# Mutating a nanobody against a putative pre-16S rRNA nuclease

The target, a putative pre-16S rRNA nuclease from Helicobacter hepaticus (possibly one domain of it): MNHCILACDVGLKRIGLATLKQEIILPLPPIIRINRNQAAKELDNVLKERNIHILVVGMPSGGEAEHSDTQKRISHFISLLSFEGEICFVNEDYTSFNALQSLSYMKRQNRARAQKDGRIDSLSACEILQRYIQSQKS

The starting nanobody: QVQLQESGGGLVQPGGSLRLSCAASGTVDSFKRAGWYRQAPGKERELVASINSKGGTKYAESVEGRFTISRDNVKNTLYLQMNSLKPEDTAMYYCRDMLSQSWGQGTQVTVSS

Modelled complex:
């Protein structure tokens, strides 16, 4: 079964996005959050337009008060979606650090393009998607 | 912690019907986003039916028109009505609460042929 998968990093100002195309993880332009209802509607549109069946959402680990508030914010945002497919959460600890490492290994032309069209803001979503894929190989 | 308990599986003849139930304990707001999955021997687990927080539903192509997902927010219970059962529907069926990422232990459905 081919499943169309989208990963997201639900940030305060931006929602990073990444998709799987022919077994390659690709960052997509992020959604800019003006307010949560606008951002949820835009994400629903992306999910529909790309025929996504599985949405993978980054979630910080629990145990810290800051992480608990972030978990609640993310869960609330996800509850606003009309998306009917499967939702999975993946640990997002250190995804910003790992995204910076991925950028350093990227070919020069691809890195410059990703910086110019804003897709660099979606590199944490790429790490989220990678973690999901690795968890499915067990 | 949300704990999920399936029931309603069993042995049924082709063409028959079963209704699966999944009761949630530990919270009153379970199943805002939920689904039923199945896994047949030698196959990957697949989503069979889902329901979102707004009541929207989606079904696997193989069960469209035969299966119906629903929930009862008062009883905190998720249901799967399975009609016109086929031998191909034989599998272990699992319920899932997507926001808590909780799974049931599964209930076996066997359609004899």
């Amino acid at each position: 079964m081919n499943h169309c998968i989208l990963a997201c990093d639900v940030g305060l100002k931006r929602i990073g996005l990444a998709t799987l195309k022919q077994e390659i993880i690709l960052p997509l332009p992020p959604i800019i959050r003006i307010n949560r209802n606008q951002a949820a509607k835009e994400l629903d549109n992306v999910l529909k337009e790309r025929n996504i069946h599985i949405l993978v959402v980054g979630m910080p680990s629990g145990g810290e008060a800051e992480h608990s508030d972030t978990q609640k914010r993310i869960s609330h945002f996800i509850s606003l979606l009309s998306f009917e497919g499967e939702i999975c959460f993946v640990n997002e600890d250190y995804t910003s650090f790992n995204a910076l490492q991925s950028l350093s290994y990227m070919k020069r032309q691809n890195r410059a393009r990703a910086q110019k069209d804003g897709r660099i803001d979606s590199l944490s979503a790429c790490e989220i998607l990678q973690r999901y894929i690795q968890s499915q190989k067990s | 912690q949300v704990q999920l308990q399936e029931s309603g599986g069993g042995l049924v003849q082709p063409g028959g019907s079963l209704r699966l139930s999944c009761a949630a304990s530990g919270t009153v707001d379970s199943f805002k986003r939920a689904g039923w999955y199945r896994q047949a021997p030698g196959k990957e687990r697949e989503l069979v039916a889902s329901i979102n927080s707004k009541g929207g539903t989606k079904y696997a192509e193989s069960v469209e028109g035969r299966f119906t997902i629903s929930r009862d927010n008062v009883k905190n219970t998720l249901y799967l009505q399975m009609n016109s059962l086929k031998p191909e529907d034989t599998a272990m069926y699992y319920c899932r609460d997507m926001l808590s990422q909780s799974w049931g232990q599964g209930t076996q459905v066997t359609v004899s042929s």

The site ran from a target helix bearing Ile78 and Ser79, through a loop spanning Leu81 to Gly85, into a strand from Glu86 to Phe89. Residues are numbered sequentially along each chain, without an antibody numbering scheme. All structures and outcomes were computed from models of the interface, and none was measured.

## 1. Thr57Pro

Thr57Pro, in the binder's CDR2, was predicted to impair binding severely. Threonine had only grazed target Glu84, yet the mutant had no reliable docked position. Proline restricts the backbone, but the contacts did not explain so large a loss.

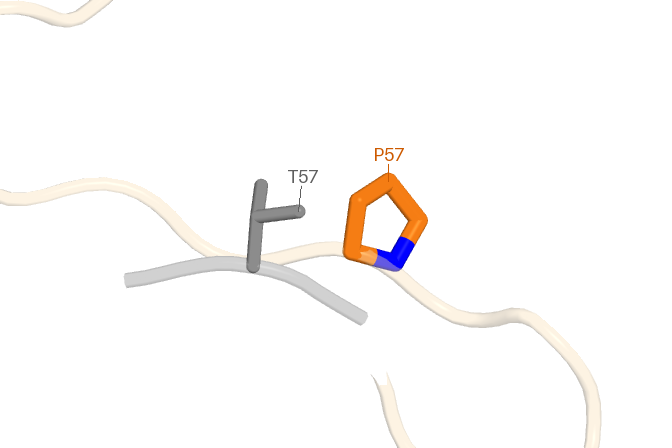
Thr57Pro, with no target residue near enough to draw; close-ups show old side chains in gray, new ones in orange and target residues in blue. Throughout, dashed lines are the polar contacts of just the one model drawn; the text counts only contacts that most of the models share.

## 2. Leu99Ile

Leu99Ile, in CDR3, was computed to be neutral and was not kept. Leucine lightly touched target Ile78 and Phe89, and isoleucine did the same while also brushing Ser75. These hydrophobic isomers seemed interchangeable at so loose a contact.

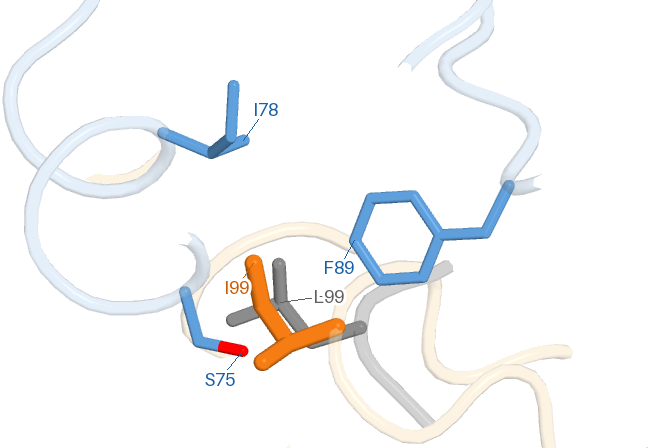
Leu99Ile with target Ser75, Ile78 and Phe89.

## 3. Arg33His + Thr57Pro

Arg33His + Thr57Pro was a predicted gain and became the best design so far. In CDR1, Arg33 had hydrogen-bonded to the target's Phe83 backbone and packed against Ile87. His33 kept both contacts and added packing and a backbone hydrogen bond at Leu81, while Pro57 only grazed Glu84. Binder Asn52 gained packing against Ser82 and Glu84, binder Ser53 bonded to the Leu81 backbone, and Lys54 lost its bond to target Leu80.

Since Thr57Pro alone had fared badly, histidine made the difference, perhaps because its compact ring fitted closely against the loop.

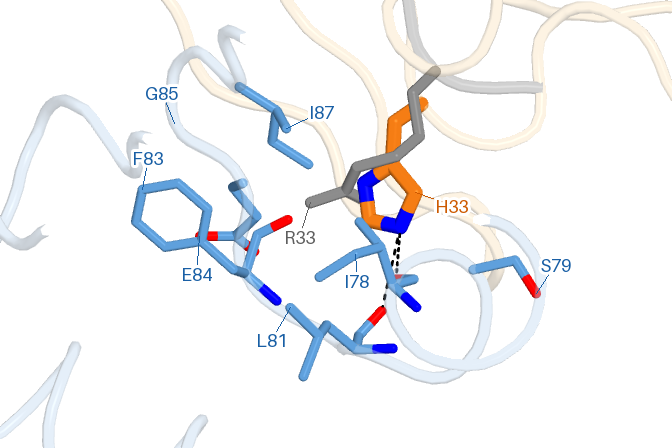
Arg33His with target Leu81, Phe83, Ile87 and their neighbors.

## 4. Ser50Asp + Arg96Trp

Ser50Asp + Arg96Trp was expected to hurt greatly, and no dependable complex emerged. Ser50 in CDR2 had hydrogen-bonded to the target's Glu84 backbone, while Arg96 in CDR3 had formed a salt bridge with Glu86 and bonded to the Ile87 backbone. Adding a negative charge and removing a positive one probably suited this acidic stretch poorly, though neither mutation was tested alone.

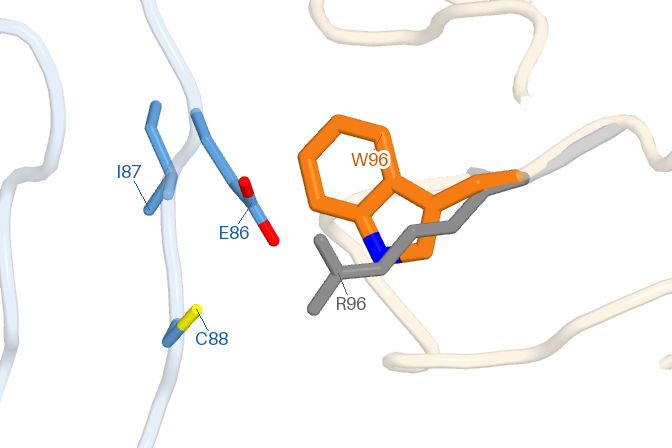
Arg96Trp overlaid on the earlier pose, with target Glu86, Ile87 and Cys88.

## 5. Gly56Asn

Gly56Asn left predicted binding essentially unchanged and was set aside. Both residues made only glancing contact with target Glu84, suggesting that this CDR2 position had room for a small polar side chain but gained nothing from it.

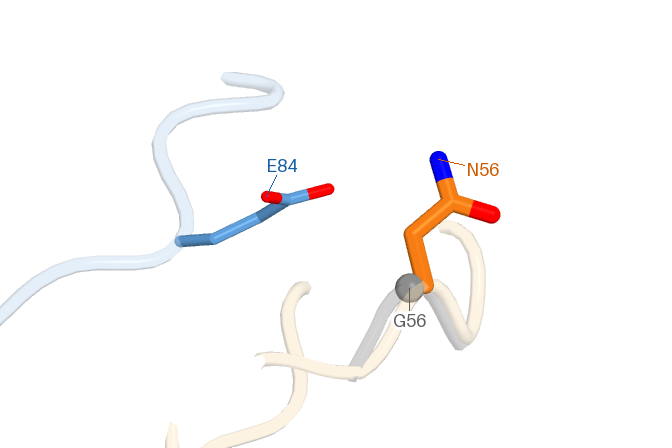
Gly56Asn beside target Glu84.

## 6. Met98Ile

The Met98Ile mutant was expected to be a far weaker binder and could not be placed reliably. Met98, in CDR3, had lain against target Glu86 and Ile87. Isoleucine is also hydrophobic, but its branch next to the backbone may have fitted poorly against the strand.

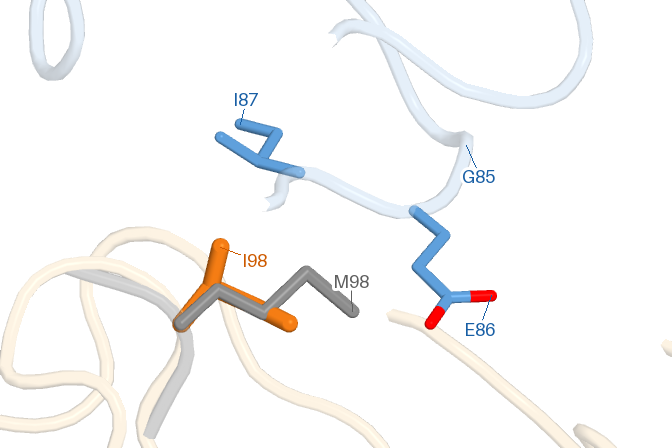
Met98Ile overlaid on the earlier pose, with target Gly85, Glu86 and Ile87.

## 7. Gly56Arg + Leu99Glu

Gly56Arg + Leu99Glu was computed to be highly unfavorable, leaving the binding position uncertain. Gly56 had skimmed target Glu84, and Leu99 by now rested on Ile78 and Ser79. Pressing a carboxylate against that partly hydrophobic helix surface could be costly, but the bulky arginine might also have contributed.

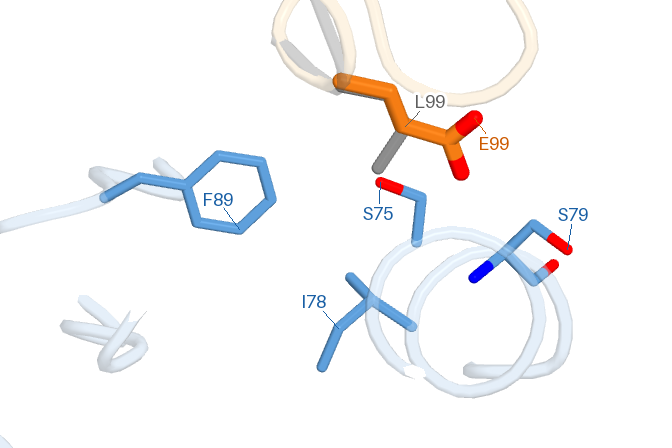
Leu99Glu overlaid on the earlier pose, with target Ser75, Ile78, Ser79 and Phe89.

## 8. Asn52Tyr + Met98Phe

Asn52Tyr + Met98Phe brought a large predicted loss, with no trustworthy docking. Binder Asn52 had hydrogen-bonded to the target's Ser82 backbone and packed against Ser82 and Glu84, while Met98 had covered Glu86 and Ile87. Either aromatic ring could have crowded the interface, and this mutant alone could not distinguish them.

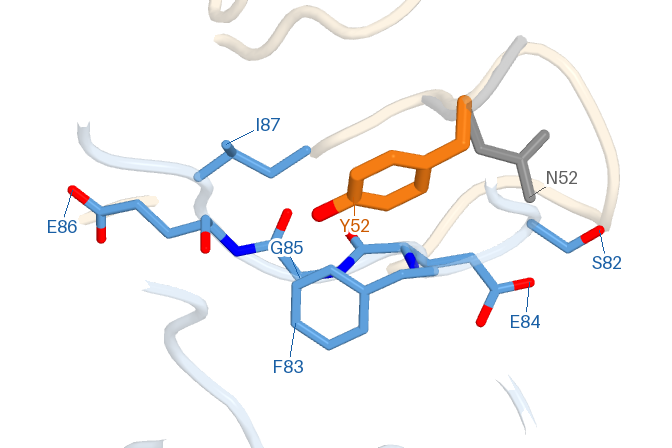
Asn52Tyr overlaid on the earlier pose, with target residues Ser82 through Ile87.

## 9. Met98Phe

Met98Phe alone was predicted to improve binding and was carried forward. Phenylalanine packed against the same target residues, Glu86 and Ile87, perhaps offering the strand a broader, flatter surface. The gain came despite the loss of two hydrogen bonds to the target backbone, from binder Ser53 to Leu81 and from Arg96 to Ile87. It also implicated Asn52Tyr in the preceding loss.

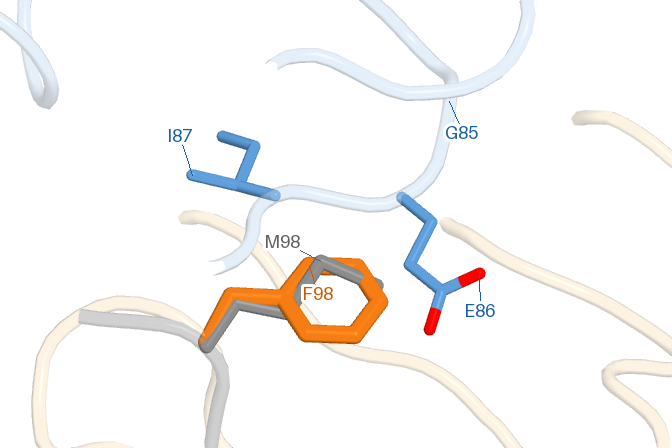
Met98Phe with target Gly85, Glu86 and Ile87.

## 10. Asn52Gln + Phe98Val

Asn52Gln + Phe98Val was expected to hurt badly and gave no credible arrangement of the chains. Glutamine lengthened the amide that had bonded to the target's Ser82 backbone. Valine replaced the ring on Glu86 and Ile87 with a small side chain branched like isoleucine. Either change could have spoiled the fit.

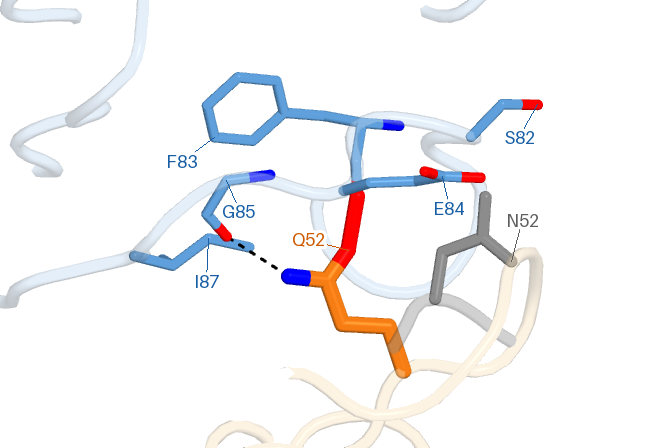
Asn52Gln with target Ser82, Phe83, Glu84, Gly85 and Ile87.

## 11. Ser50Gly + Lys58Arg

Ser50Gly + Lys58Arg was computed to be favorable and became the best design so far. Gly50 gave up serine's hydrogen bond to the target's Glu84 backbone. Lys58, in CDR2, had merely packed against Glu84, whereas Arg58 added a salt bridge to it, packing against Gly85 and a hydrogen bond to the backbone of target Ile52. The binder's framework Leu47 also met Gly85.

Arginine's broad guanidinium group can engage several partners, and glycine may have made room, but their contributions were not separated.

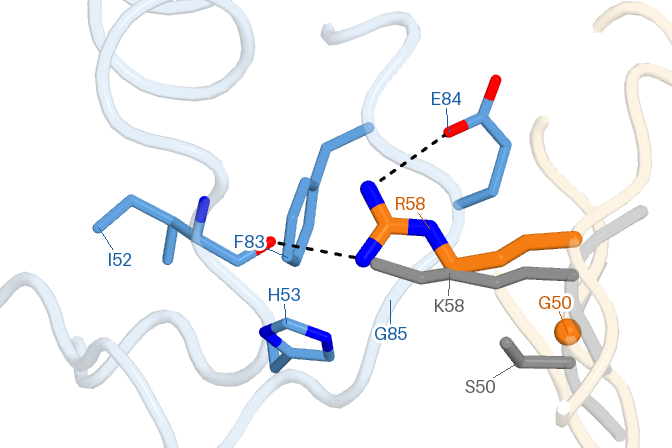
Ser50Gly + Lys58Arg with target Ile52, Glu84, Gly85 and their neighbors.

## 12. Arg58Thr

Arg58Thr was predicted to impair binding sharply. Threonine still packed against target Glu84 but lost the salt bridge and the contacts with target Ile52 and Gly85. Binder Leu47 also parted from Gly85. Arginine's reach and charge therefore appeared important in this design.

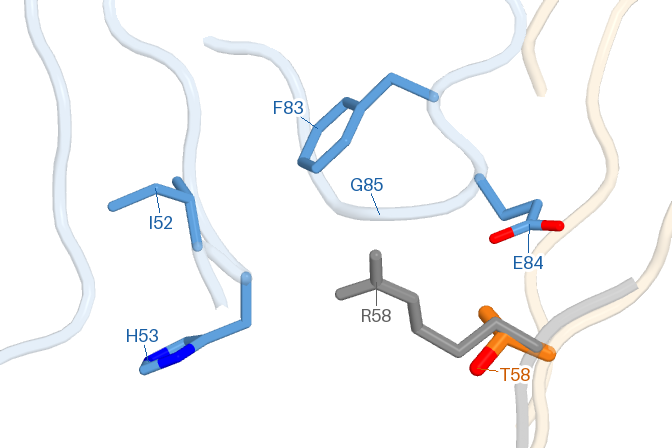
Arg58Thr with target Ile52, Glu84, Gly85 and their neighbors.

## 13. Asn52Ile + Arg96Gly

With Asn52Ile + Arg96Gly, the predicted loss was large and the docking unreliable. Isoleucine lacked the amide that had suited the target's Ser82 backbone, and glycine could not replace the salt bridge to Glu86. With two polar anchors removed together, the loss could not be assigned to either.

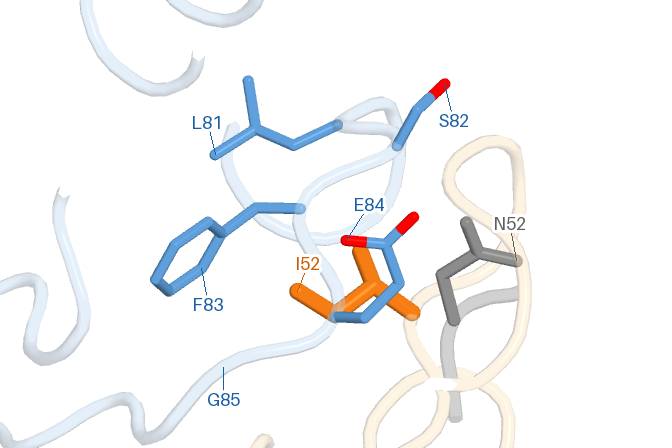
Binder Asn52Ile overlaid on the earlier pose, with target residues Leu81 through Gly85.

## 14. Ser53Gly + Gly56Lys

Ser53Gly + Gly56Lys was expected to give a weaker binder. Lys56 gained packing and a salt bridge with target Glu84, but binder position 53 lost its hydrogen bond to the Ser79 backbone and made no lasting contact. A second positive charge at Glu84, already paired with Arg58, may have been worth less than the bond to the helix.

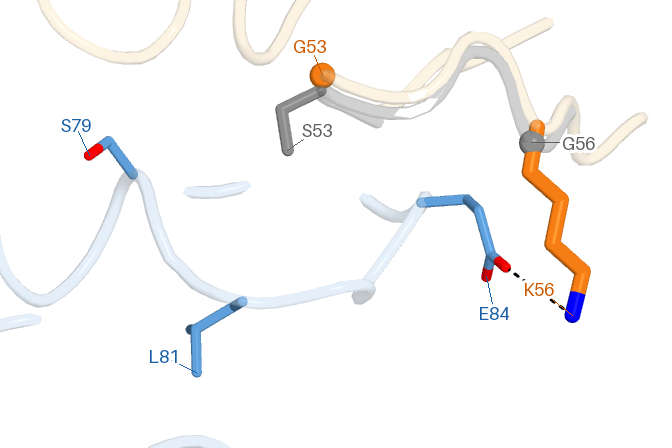
Ser53Gly + Gly56Lys with target Ser79, Leu81 and Glu84.

## 15. Asn52Thr

Asn52Thr was computed to be strongly unfavorable. Threonine kept the packing against target Glu84 but lost both the hydrogen bond and the packing at Ser82. Although binder Lys54 gained contact with target Leu80, Arg58 lost its Glu84 salt bridge and Gly85 packing. This single mutation suggested that asparagine helped align the wider CDR2 surface with the target loop.

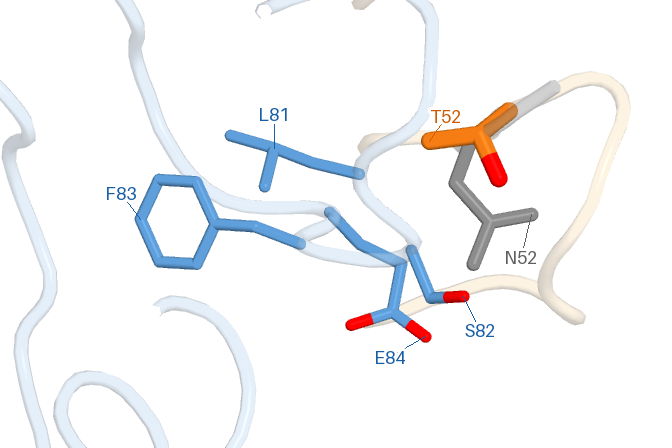
Asn52Thr with target Leu81, Ser82, Phe83 and Glu84.

## 16. Gly56Lys + Arg58Phe

Gly56Lys + Arg58Phe was expected to hurt severely, and the model could not place the binder with confidence. Phenylalanine could supply neither arginine's salt bridge to target Glu84 nor its hydrogen bond to target Ile52. Lys56, which had reached Glu84 in an earlier mutant, apparently could not compensate.

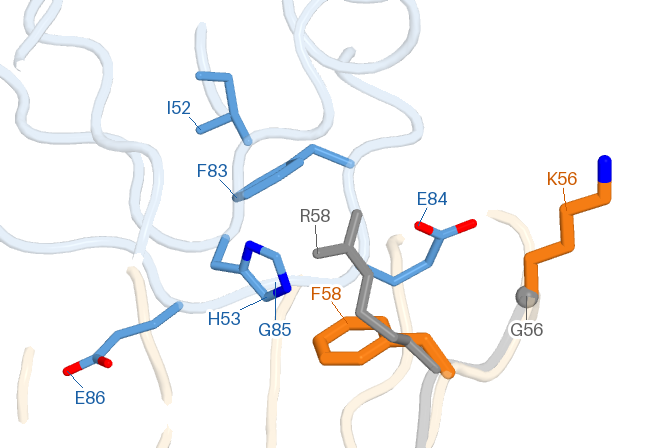
Gly56Lys + Arg58Phe overlaid on the earlier pose, with target Ile52, Glu84, Gly85 and their neighbors.

## 17. Gln101Lys

Gln101Lys, in CDR3, was a predicted loss. Glutamine had hydrogen-bonded to the backbone of target Ile87 and Phe89 and packed against Cys88 and Phe89. Lysine retained only the Phe89 packing. An amide can both donate and accept hydrogen bonds, which probably suited the strand better than lysine's donor-only tip.

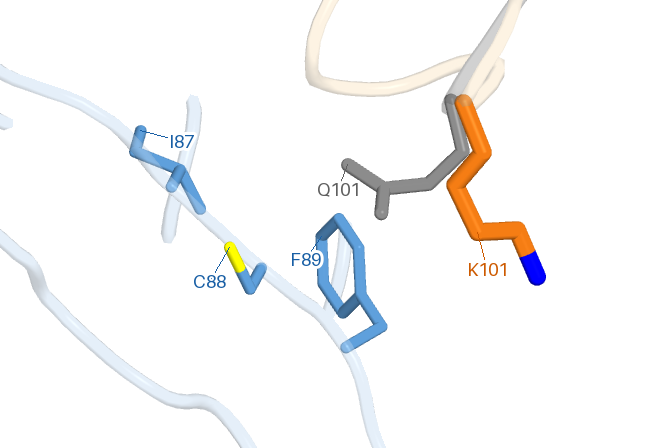
Gln101Lys with target Ile87, Cys88 and Phe89.

## 18. Asn52Lys + Pro57Asn

Asn52Lys + Pro57Asn was predicted to impair binding greatly, with no convincing complex. Pro57 had only skimmed target Glu84, whereas binder Asn52 had gripped the Ser82 backbone. Losing the short amide was the likelier cause, though a more flexible backbone at position 57 could also have mattered.

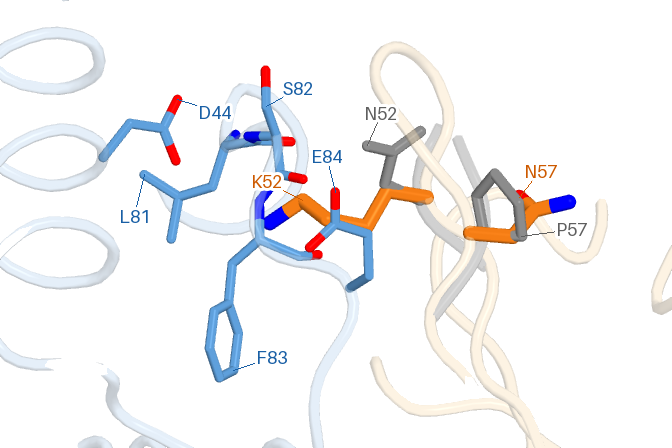
Asn52Lys + Pro57Asn overlaid on the earlier pose, with target Asp44 and Leu81 through Glu84.

## What the target wants from a binder

The best design overall was mutant 11, carrying Arg33His + Ser50Gly + Thr57Pro + Lys58Arg + Met98Phe. Its interface was modelled with confidence, and it was expected to be a far stronger binder than the starting nanobody.

Its sequence: QVQLQESGGGLVQPGGSLRLSCAASGTVDSFKHAGWYRQAPGKERELVAGINSKGGPRYAESVEGRFTISRDNVKNTLYLQMNSLKPEDTAMYYCRDFLSQSWGQGTQVTVSS

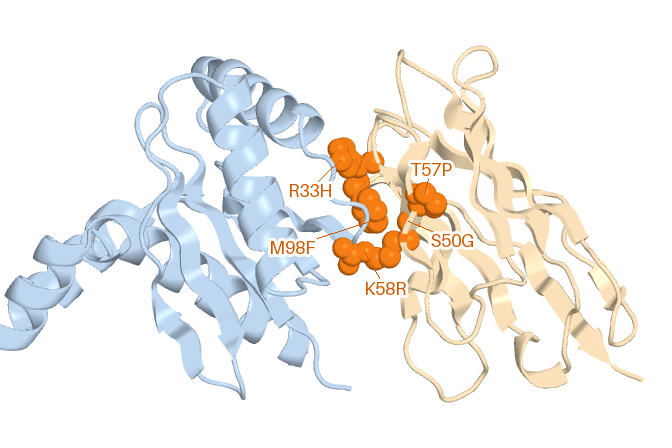
The final complex, with the target in pale blue, the binder in pale orange and side chains that differ from the start as orange spheres.

The predictions favored polar side chains matched to the target's exposed backbone. Binder His33 bonded to Ile78, Leu81 and Phe83, Asn52 to Ser82, Ser53 to Ser79, and Gln101 to Ile87 and Phe89. They also favored an arginine at each of two target glutamates: Arg58 at Glu84, and Arg96 at Glu86 alongside the untested framework Tyr37. Hydrophobic packing completed the interface, with the binder's aromatic Phe98 against the strand and leucine or isoleucine at position 99 near the helix.

The predictions argued against replacing binder Asn52, putting an uncharged residue at 58, placing a β-branched one at 98, or exchanging the amide at 101 for lysine. Losing Arg96 or Ser53, or adding acids at 50 or 99, also looked unfavorable, although these changes were seen only in double mutants.